Nanobody design against Cx9C motif-containing protein 4

The target is mitochondrial Cx9C motif-containing protein 4 from Hypocreomycetidae: MDWRKGQKEDLKVNPPCHPRAFELTDCLTKNGYKEEKCQSVILSLYECCEAFYRSNGESAVSASCPKPDLLRLKLMRLREESCEPASTN

The starting nanobody binder, numbered sequentially along its chain: QVQLQESGGGLVQAGGSLRLSCAASGRTFSIYIMGWFRQAPGKEREFVATVRFSRGIIVYADFVKGRFTLSRDNAKNMVYLQMNSLKPEDTAVYYCGASEMQFLLIDREYYDYWGQGTQVTVSS

Co-folded model of the target and the binder:
């Protein structure tokens, strides 16, 4: 099973998205828990979590995922980091 | 709903020790992570130490350098922060935080539940 096909398989494991969360934990451990060094892995987890809530509703729970409001905030911030977020007022 | 209550803060001389406690109550069965953050005046709340309950994995901020030890009492949903060799720069309000996520993250935004804080003051 390849990584592209694994995104849908990630929703079927318990807790949903756990493989992406495990990869994030591994990245953070190797990088002194500096999130800026793990952005691609964080995005991969958040995309899985977005798919999880889209498929199951925002009342659903996965211990691998931020709550929906925080997830949306974090995804928005990741997009803004490709620009100058402090000057976008 | 989870409530967190810190205790154990106070005034101590540089080089001294304090032990902070945090008690969790309410729907604690969904809490996988508890930790300590601190906030000095004019600064952002910063990570100190956290534990993931299921594996007992503990992460400390770099500035701790072995001076603080996080421990827990599984039966009582308590975490403790033993602070030794205290320095004036450790002066802050110390907050207990808790998270329902099953993996360790240290950014304060991942912690949904917070206590009201306990003041630690280290005099030189």
């Amino acid at each position: 099973m390849d990584w592209r096909k694994g995104q849908k398989e990630d929703l079927k494991v318990n807790p949903p998205c756990h493989p992406r969360a495990f990869e994030l934990t591994d990245c953070l451990t190797k990088n002194g828990y500096k999130e800026e060094k793990c952005q691609s892995v964080i995005l991969s987890l958040y995309e899985c979590c977005e798919a999880f809530y889209r498929s199951n509703g925002e009342s659903a729970v996965s211990a691998s995922c931020p709550k929906p409001d925080l997830l949306r905030l974090k995804l928005m911030r990741l997009r803004e980091e490709s620009c100058e977020p402090a000057s976008t007022n | 709903q989870v409530q967190l209550q810190e205790s154990g803060g106070g005034l101590v001389q540089a080089g001294g020790s304090l032990r902070l406690s945090c008690a969790a109550s309410g729907r604690t069965f969904s809490i996988y992570i508890m930790g300590w953050f601190r906030q000095a005046p004019g600064k952002e709340r910063e990570f100190v130490a956290t534990v993931r309950f299921s594996r007992g994995i503990i992460v400390y901020a770099d500035f701790v350098k072995g001076r603080f030890t996080l421990s827990r009492d599984n039966a009582k949903n308590m975490v403790y922060l033993q602070m030794n060799s205290l320095k004036p720069e450790d002066t802050a309000v110390y907050y207990c935080g808790a998270s329902e996520m099953q993996f360790l993250l240290i950014d304060r935004e991942y912690y949904d539940y917070w206590g009201q804080g306990t003041q630690v003051t280290v005099s030189s």

All structures and binding effects here are model predictions, so experiments might show otherwise.

Variant 1. Problem: Taking the starting binder as the template, what's the predicted verdict on tryptophan in place of Tyr32 and leucine in place of Gln102? Solution: Neutral, so the template stays. Both positions still touch the target's Ala63, and Leu102 keeps the backbone hydrogen bond to it, which needs no particular side chain. Leu102 also reaches the target's His18, without evident benefit.

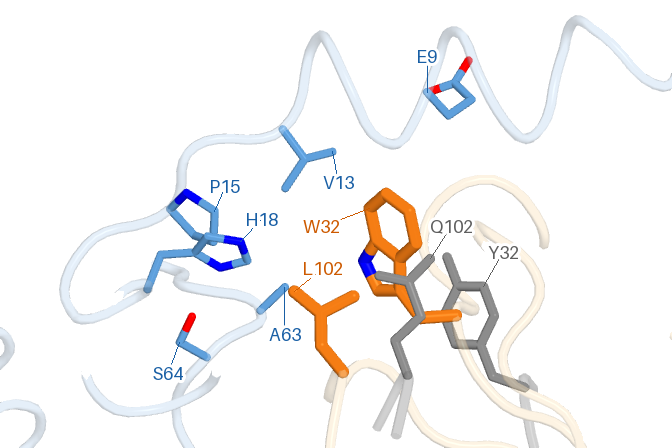
Tryptophan at 32 and leucine at 102 near the target's His18 and Ala63, with old side chains gray, new ones orange and target residues blue. Dashes in these pictures mark polar contacts in a single prediction; some don't hold up in repeat predictions, and the text doesn't count them.

Variant 2. Problem: What's the modelled binding verdict on tyrosine in place of Asp107 and tryptophan in place of Tyr113? Solution: Unfavorable: weaker binding. No reliable bound structure emerges. Tyr113 has no consistent target contact, while Asp107 forms a salt bridge with the target's Lys74. Losing that bridge may outweigh relieving repulsion from the target's nearby Glu35.

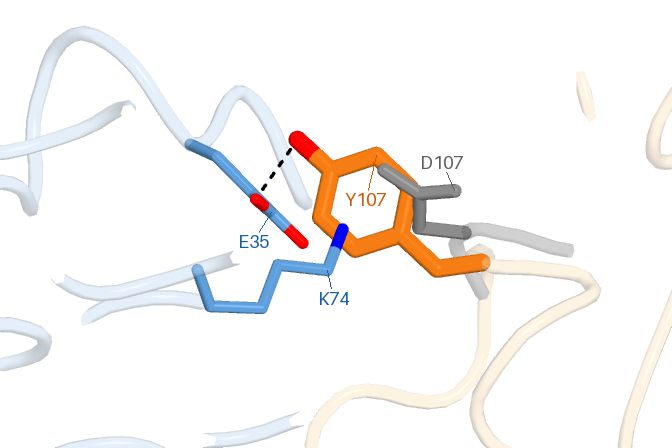
Tyrosine at 107, with the target's Glu35 and Lys74.

Variant 3. Problem: Which direction does predicted binding move with aspartate in place of Glu109 and glutamate in place of Tyr110? Solution: Downward, with the binder's placement uncertain. In the template, Glu109 pairs with the target's Lys74 and Arg77, while Tyr110 hydrogen-bonds to its Tyr46 and rests against Leu70 and Lys74. Shortening the acid or removing the ring could undermine this patch.

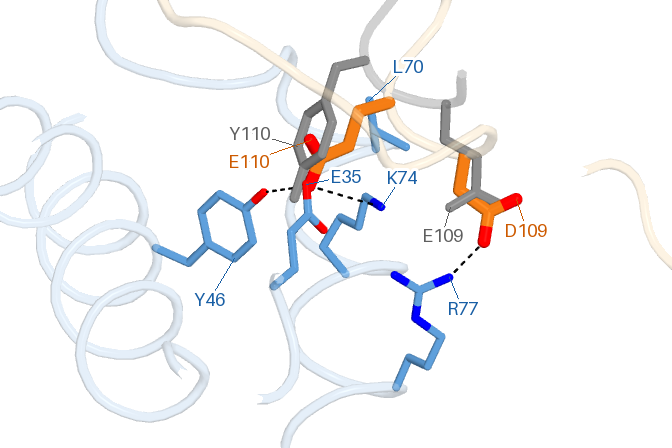
Aspartate at 109 and glutamate at 110, with the target's Tyr46, Leu70, Lys74 and Arg77.

Variant 4. Problem: Is serine in place of Phe29 predicted to harm or help the complex? Solution: Neither, and the edit is not kept. This CDR1 position makes no lasting target contact with either side chain, which probably explains the indifference.

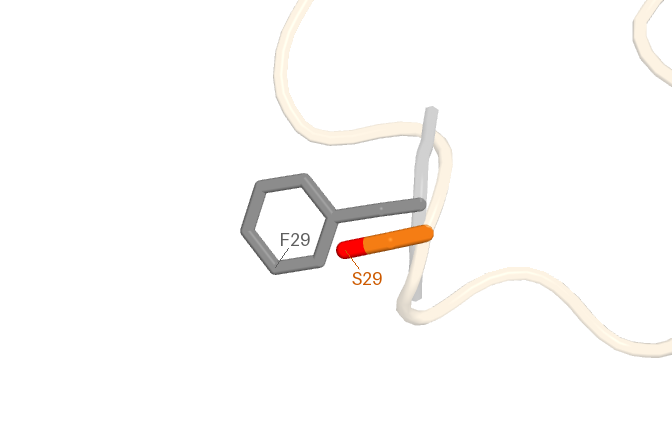
Serine at 29, with no target residue close enough to draw.

Variant 5. Problem: True or false: valine in place of Phe103 would boost predicted affinity. Solution: True, by a large margin, and this becomes the template. Phe103, in CDR3, touches the target's Ala21, Leu24, Leu45 and Ser64. Valine keeps only Ala21 and Leu24, and the binder's Asp112 loses its salt bridge to the target's Lys67. The contacts do not explain the gain, though a compact side chain may sit more easily against this helix.

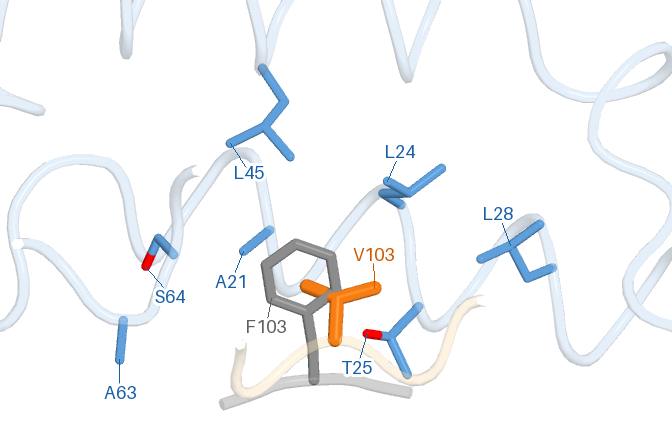
Valine at 103, with the target's Ala21, Leu24, Leu45 and Ser64.

Variant 6. Problem: What's the computed verdict on alanine in place of Ile57 and lysine in place of Met101? Solution: Very unfavorable, and no dependable complex is modelled. Ile57 only grazes the target's Tyr33, whereas Met101 lies against its Cys65 and Pro66. A charge on that nonpolar patch is a plausible cause, although the edits are not separated.

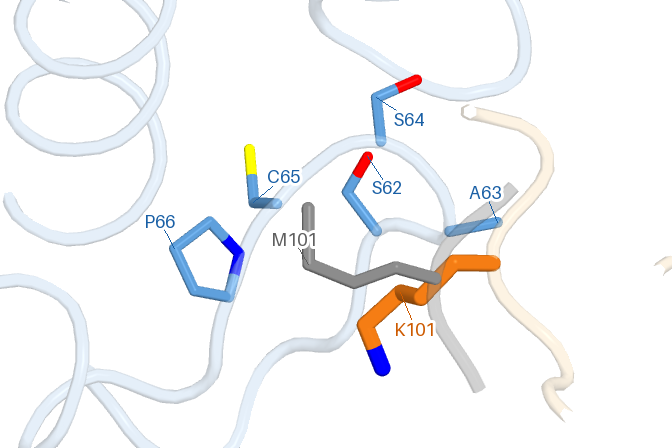
Lysine at 101, with the target's Cys65 and Pro66.

Variant 7. Problem: What's the predicted binding verdict on arginine in place of Val59? Solution: Unfavorable: much weaker binding. This CDR2 position keeps its contact with the target's Tyr33 and adds a hydrogen bond to the backbone of the target's Gly32. However, the binder's Asp62 loses a salt bridge to the target's Lys34. The long, charged side chain may disturb this edge of the interface.

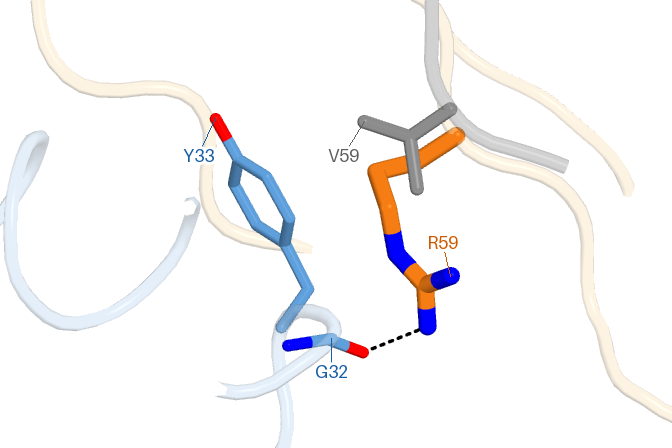
Arginine at 59, with the target's Gly32 and Tyr33.

Variant 8. Problem: Which way does modelled binding move with threonine in place of Val59 and leucine in place of Ile106? Solution: Downward. Thr59 still meets the target's Tyr33, and Leu106 touches that ring more fully than isoleucine does. The bridge from the binder's Asp62 to the target's Lys34 again disappears, and threonine's hydroxyl may suit the ring less than valine's methyl.

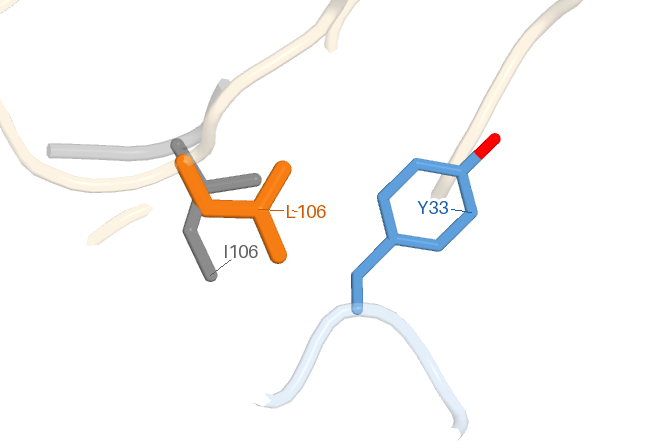
Leucine at 106, with the target's Tyr33.

Variant 9. Problem: Are leucine in place of Tyr32 and histidine in place of Tyr110 predicted to harm or help the complex? Solution: They harm it greatly. Leu32 almost loses touch with the target's Ala63, while His110 retains tyrosine's partners. The binder's Glu109 leaves the target's Leu70 for closer contact with Lys74, and its Ile106 and Asp107 gain backbone hydrogen bonds to the target's Glu35. Smaller side chains may fit more loosely, but these mixed changes give no clear cause.

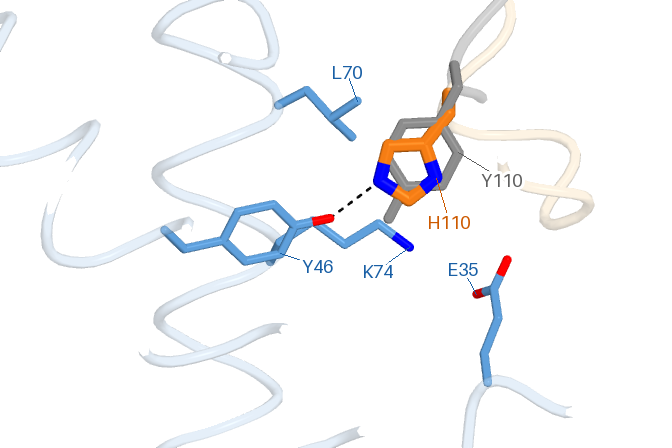
Histidine at 110, with the target's Tyr46, Leu70 and Lys74.

Variant 10. Problem: True or false: proline in place of Glu100 and phenylalanine in place of Leu104 would raise computed affinity. Solution: False; it drops sharply. Phe104 still meets the target's Tyr33, but Pro100 gives up the salt bridge to its Lys67 and merely brushes Ala63, which the binder's Tyr32 no longer touches. The binder's Asp112 picks up Lys67, apparently without compensating. Proline may also constrain CDR3.

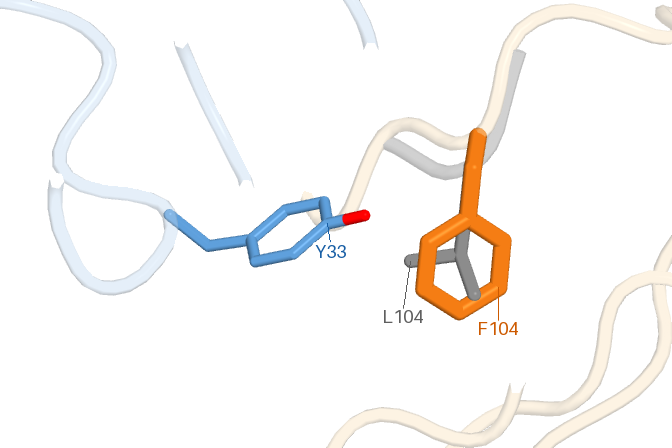
Phenylalanine at 104, with the target's Tyr33.

Variant 11. Problem: What's the predicted verdict on leucine in place of Val59 and lysine in place of Asp112? Solution: Strongly unfavorable. Leu59 keeps valine's contact with the target's Tyr33. Position 112, previously an acid just within reach of the target's Lys67, now puts a positive charge beside it. Repulsion is a likely contributor, though leucine may share the blame.

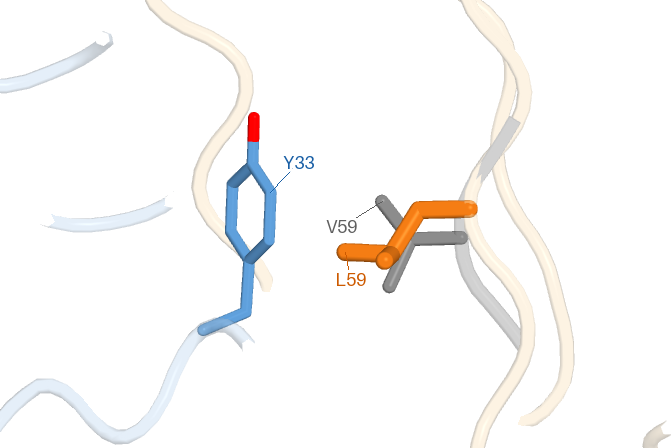
Leucine at 59, with the target's Tyr33.

Variant 12. Problem: What's the modelled binding verdict on asparagine in place of Arg52 and phenylalanine in place of Leu104? Solution: Unfavorable: far weaker binding. Position 52 has no stable target contact before or after. Phe104 moves from the target's Tyr33 to its Leu24, Leu45 and Tyr46, and the binder's Arg55 reaches the target's Phe22. Both variants with Phe104 fare badly, suggesting excess bulk, but neither isolates it.

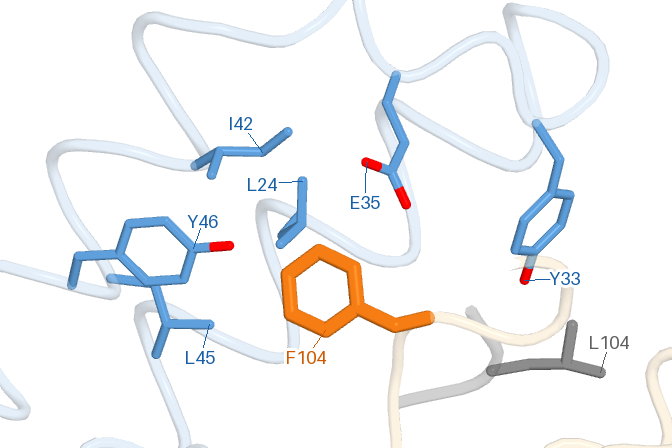
Phenylalanine at 104, with the target's Leu24, Tyr33, Leu45 and Tyr46.

Variant 13. Problem: Which direction does predicted binding take with tryptophan in place of Ile106? Solution: Steeply downward. Where isoleucine skims the target's Tyr33, tryptophan presses on Tyr33 and Glu35 and hydrogen-bonds to the Tyr33 backbone. The binder's Asp112 also regains its bridge to the target's Lys67. Yet the binder's Leu105 and Glu109 lose the target's Glu35 and Leu70, respectively, so the large ring may displace its neighbors.

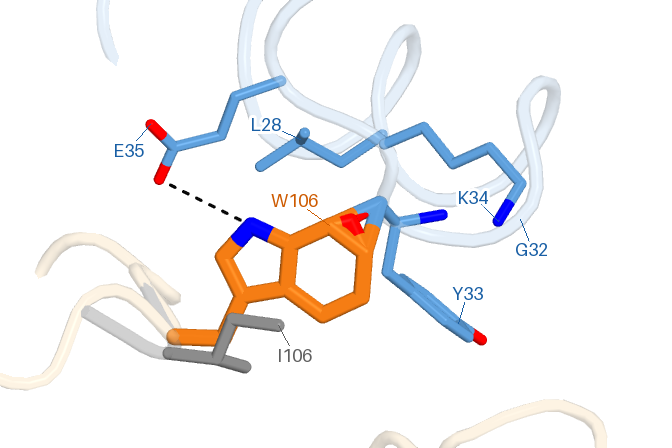
Tryptophan at 106, with the target's Tyr33 and Glu35.

Variant 14. Problem: Are valine in place of Tyr32 and tryptophan in place of Tyr110 harmful or helpful to the modelled complex? Solution: Very harmful, leaving no trustworthy binding arrangement. Valine may be too short to reach the target's Ala63, and tryptophan may not fit tyrosine's site among the target's Tyr46, Leu70 and Lys74.

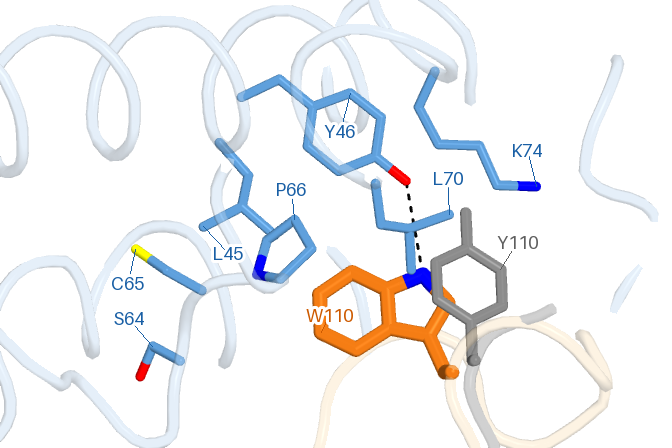
Tryptophan at 110, with the target's Tyr46, Leu70 and Lys74.

Variant 15. Problem: True or false: valine in place of Ile33 and phenylalanine in place of Met101 would boost predicted affinity. Solution: False; it stays about level, and the template stands. The binder's position 33 makes no regular target contact either way. Phe101 adds the target's Leu45 and Ser64 to methionine's Cys65 and Pro66, and the binder's Gln102 hydrogen-bonds to Ser64. Losing the bridge from the binder's Asp62 to the target's Lys34 may offset these gains.

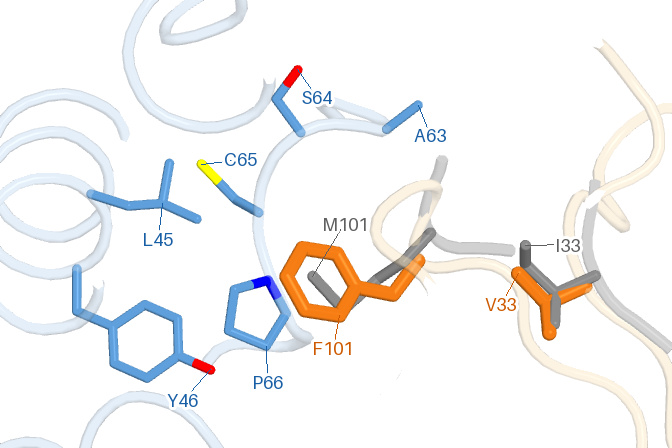
Valine at 33 and phenylalanine at 101, with the target's Leu45, Ser64, Cys65 and Pro66.

Variant 16. Problem: What's the computed verdict on phenylalanine in place of Met101 and glutamate in place of Gln102? Solution: Favorable: binding improves, and both edits join the template. Phe101 again extends to the target's Leu45 and Ser64. Glu102 keeps the backbone bond to the target's Ala63 and adds hydrogen bonds to His18 and Ser64, donors that suit a carboxylate. Variant 15 hints that glutamate matters, alone or together with the ring, but it is never tested singly.

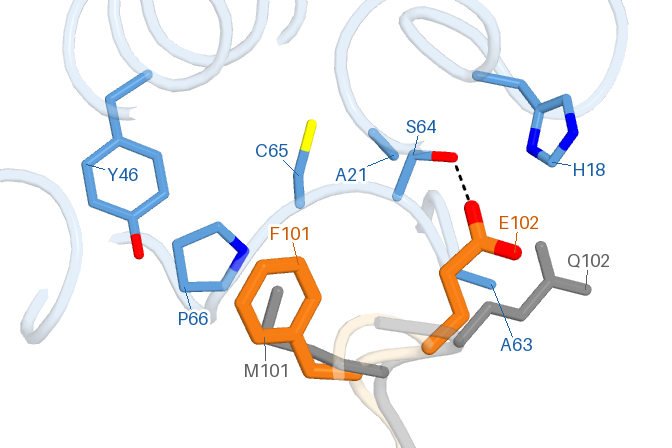
Phenylalanine at 101 and glutamate at 102, with the target's His18, Ala63, Ser64, Cys65 and Pro66.

Variant 17. Problem: What's the predicted binding verdict on methionine in place of Leu105 and glutamate in place of Asp112? Solution: Favorable: stronger binding, giving a new template. Both positions keep their target partners, Leu28 and Glu35 for Met105 and Lys67 for Glu112, while the binder's Ile106 settles against the target's Tyr33. Longer, more flexible side chains may ease the fit, though neither edit can be credited alone.

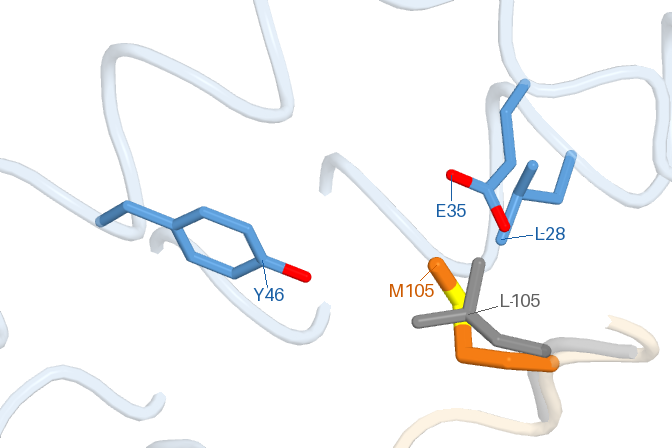
Methionine at 105, with the target's Leu28 and Glu35.

Variant 18. Problem: Which direction does modelled binding move with leucine in place of Phe101 and glutamine in place of Tyr110? Solution: Far downward. Leu101 loses the target's Leu45, and Gln110 trades its Tyr46, Leu70 and Lys74 for Pro66. The binder's Leu104 shifts from the target's Tyr33 to Leu24, and Met105 loses its partners. New links from the binder's Arg52 and Asp62 to the target's Thr25 and Lys34 do not make up for it. Removing the rings probably unseats CDR3.

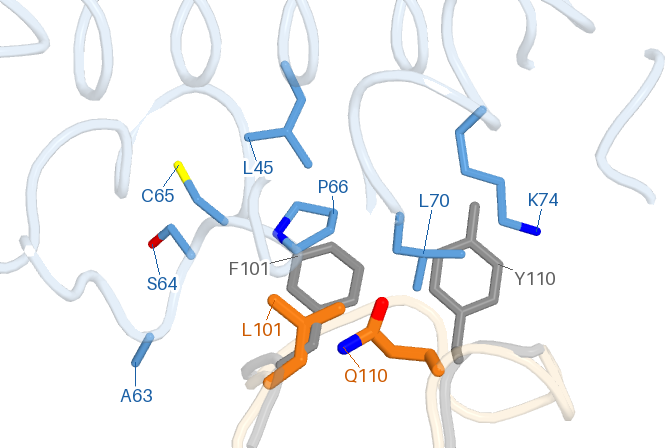
Leucine at 101 and glutamine at 110, with the target's Leu45, Pro66, Leu70 and Lys74.

The best design overall is variant 17, carrying Phe101, Glu102, Val103, Met105 and Glu112. It has a confidently modelled interface and is predicted to bind far better than the start: QVQLQESGGGLVQAGGSLRLSCAASGRTFSIYIMGWFRQAPGKEREFVATVRFSRGIIVYADFVKGRFTLSRDNAKNMVYLQMNSLKPEDTAVYYCGASEFEVLMIDREYYEYWGQGTQVTVSS

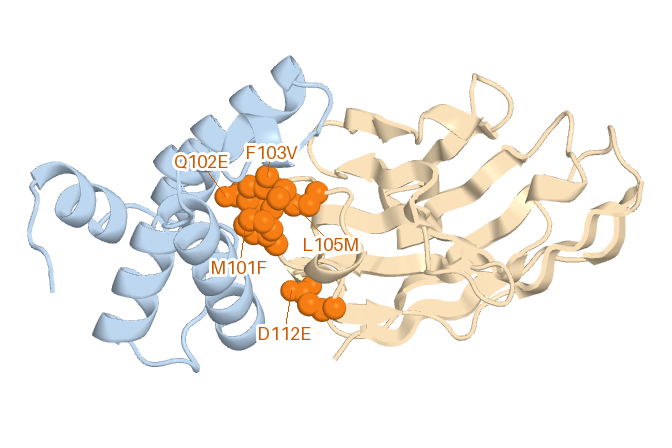
The final complex, with the target pale blue, the binder pale orange and side chains that differ from the start as orange spheres.

The predictions favor an interface carried mainly by the binder's CDR3. The clearest preference is for compact valine at 103, against the target's Ala21 and Leu24. Beside it, they favor phenylalanine at 101 over the target's Leu45, Cys65 and Pro66, combined with glutamate at 102 for its His18 and Ser64. Moderately sized nonpolar side chains suit binder positions 59, 104 and 106 around the target's Tyr33, and 105 at its Leu28. Acids at binder positions 100 and 112 face the target's Lys67, and those at 107 and 109 meet the basic patch of Lys74 and Arg77.

The binder's Tyr110 is worth keeping for the target's Tyr46, Leu70 and Lys74, since every variant replacing it fares worse, though always alongside another edit. The predictions argue against arginine at binder position 59 and bulky rings at 103 and 106. More tentatively, they disfavor lysine at 101 or 112, proline at 100, phenylalanine at 104 and smaller side chains at 32.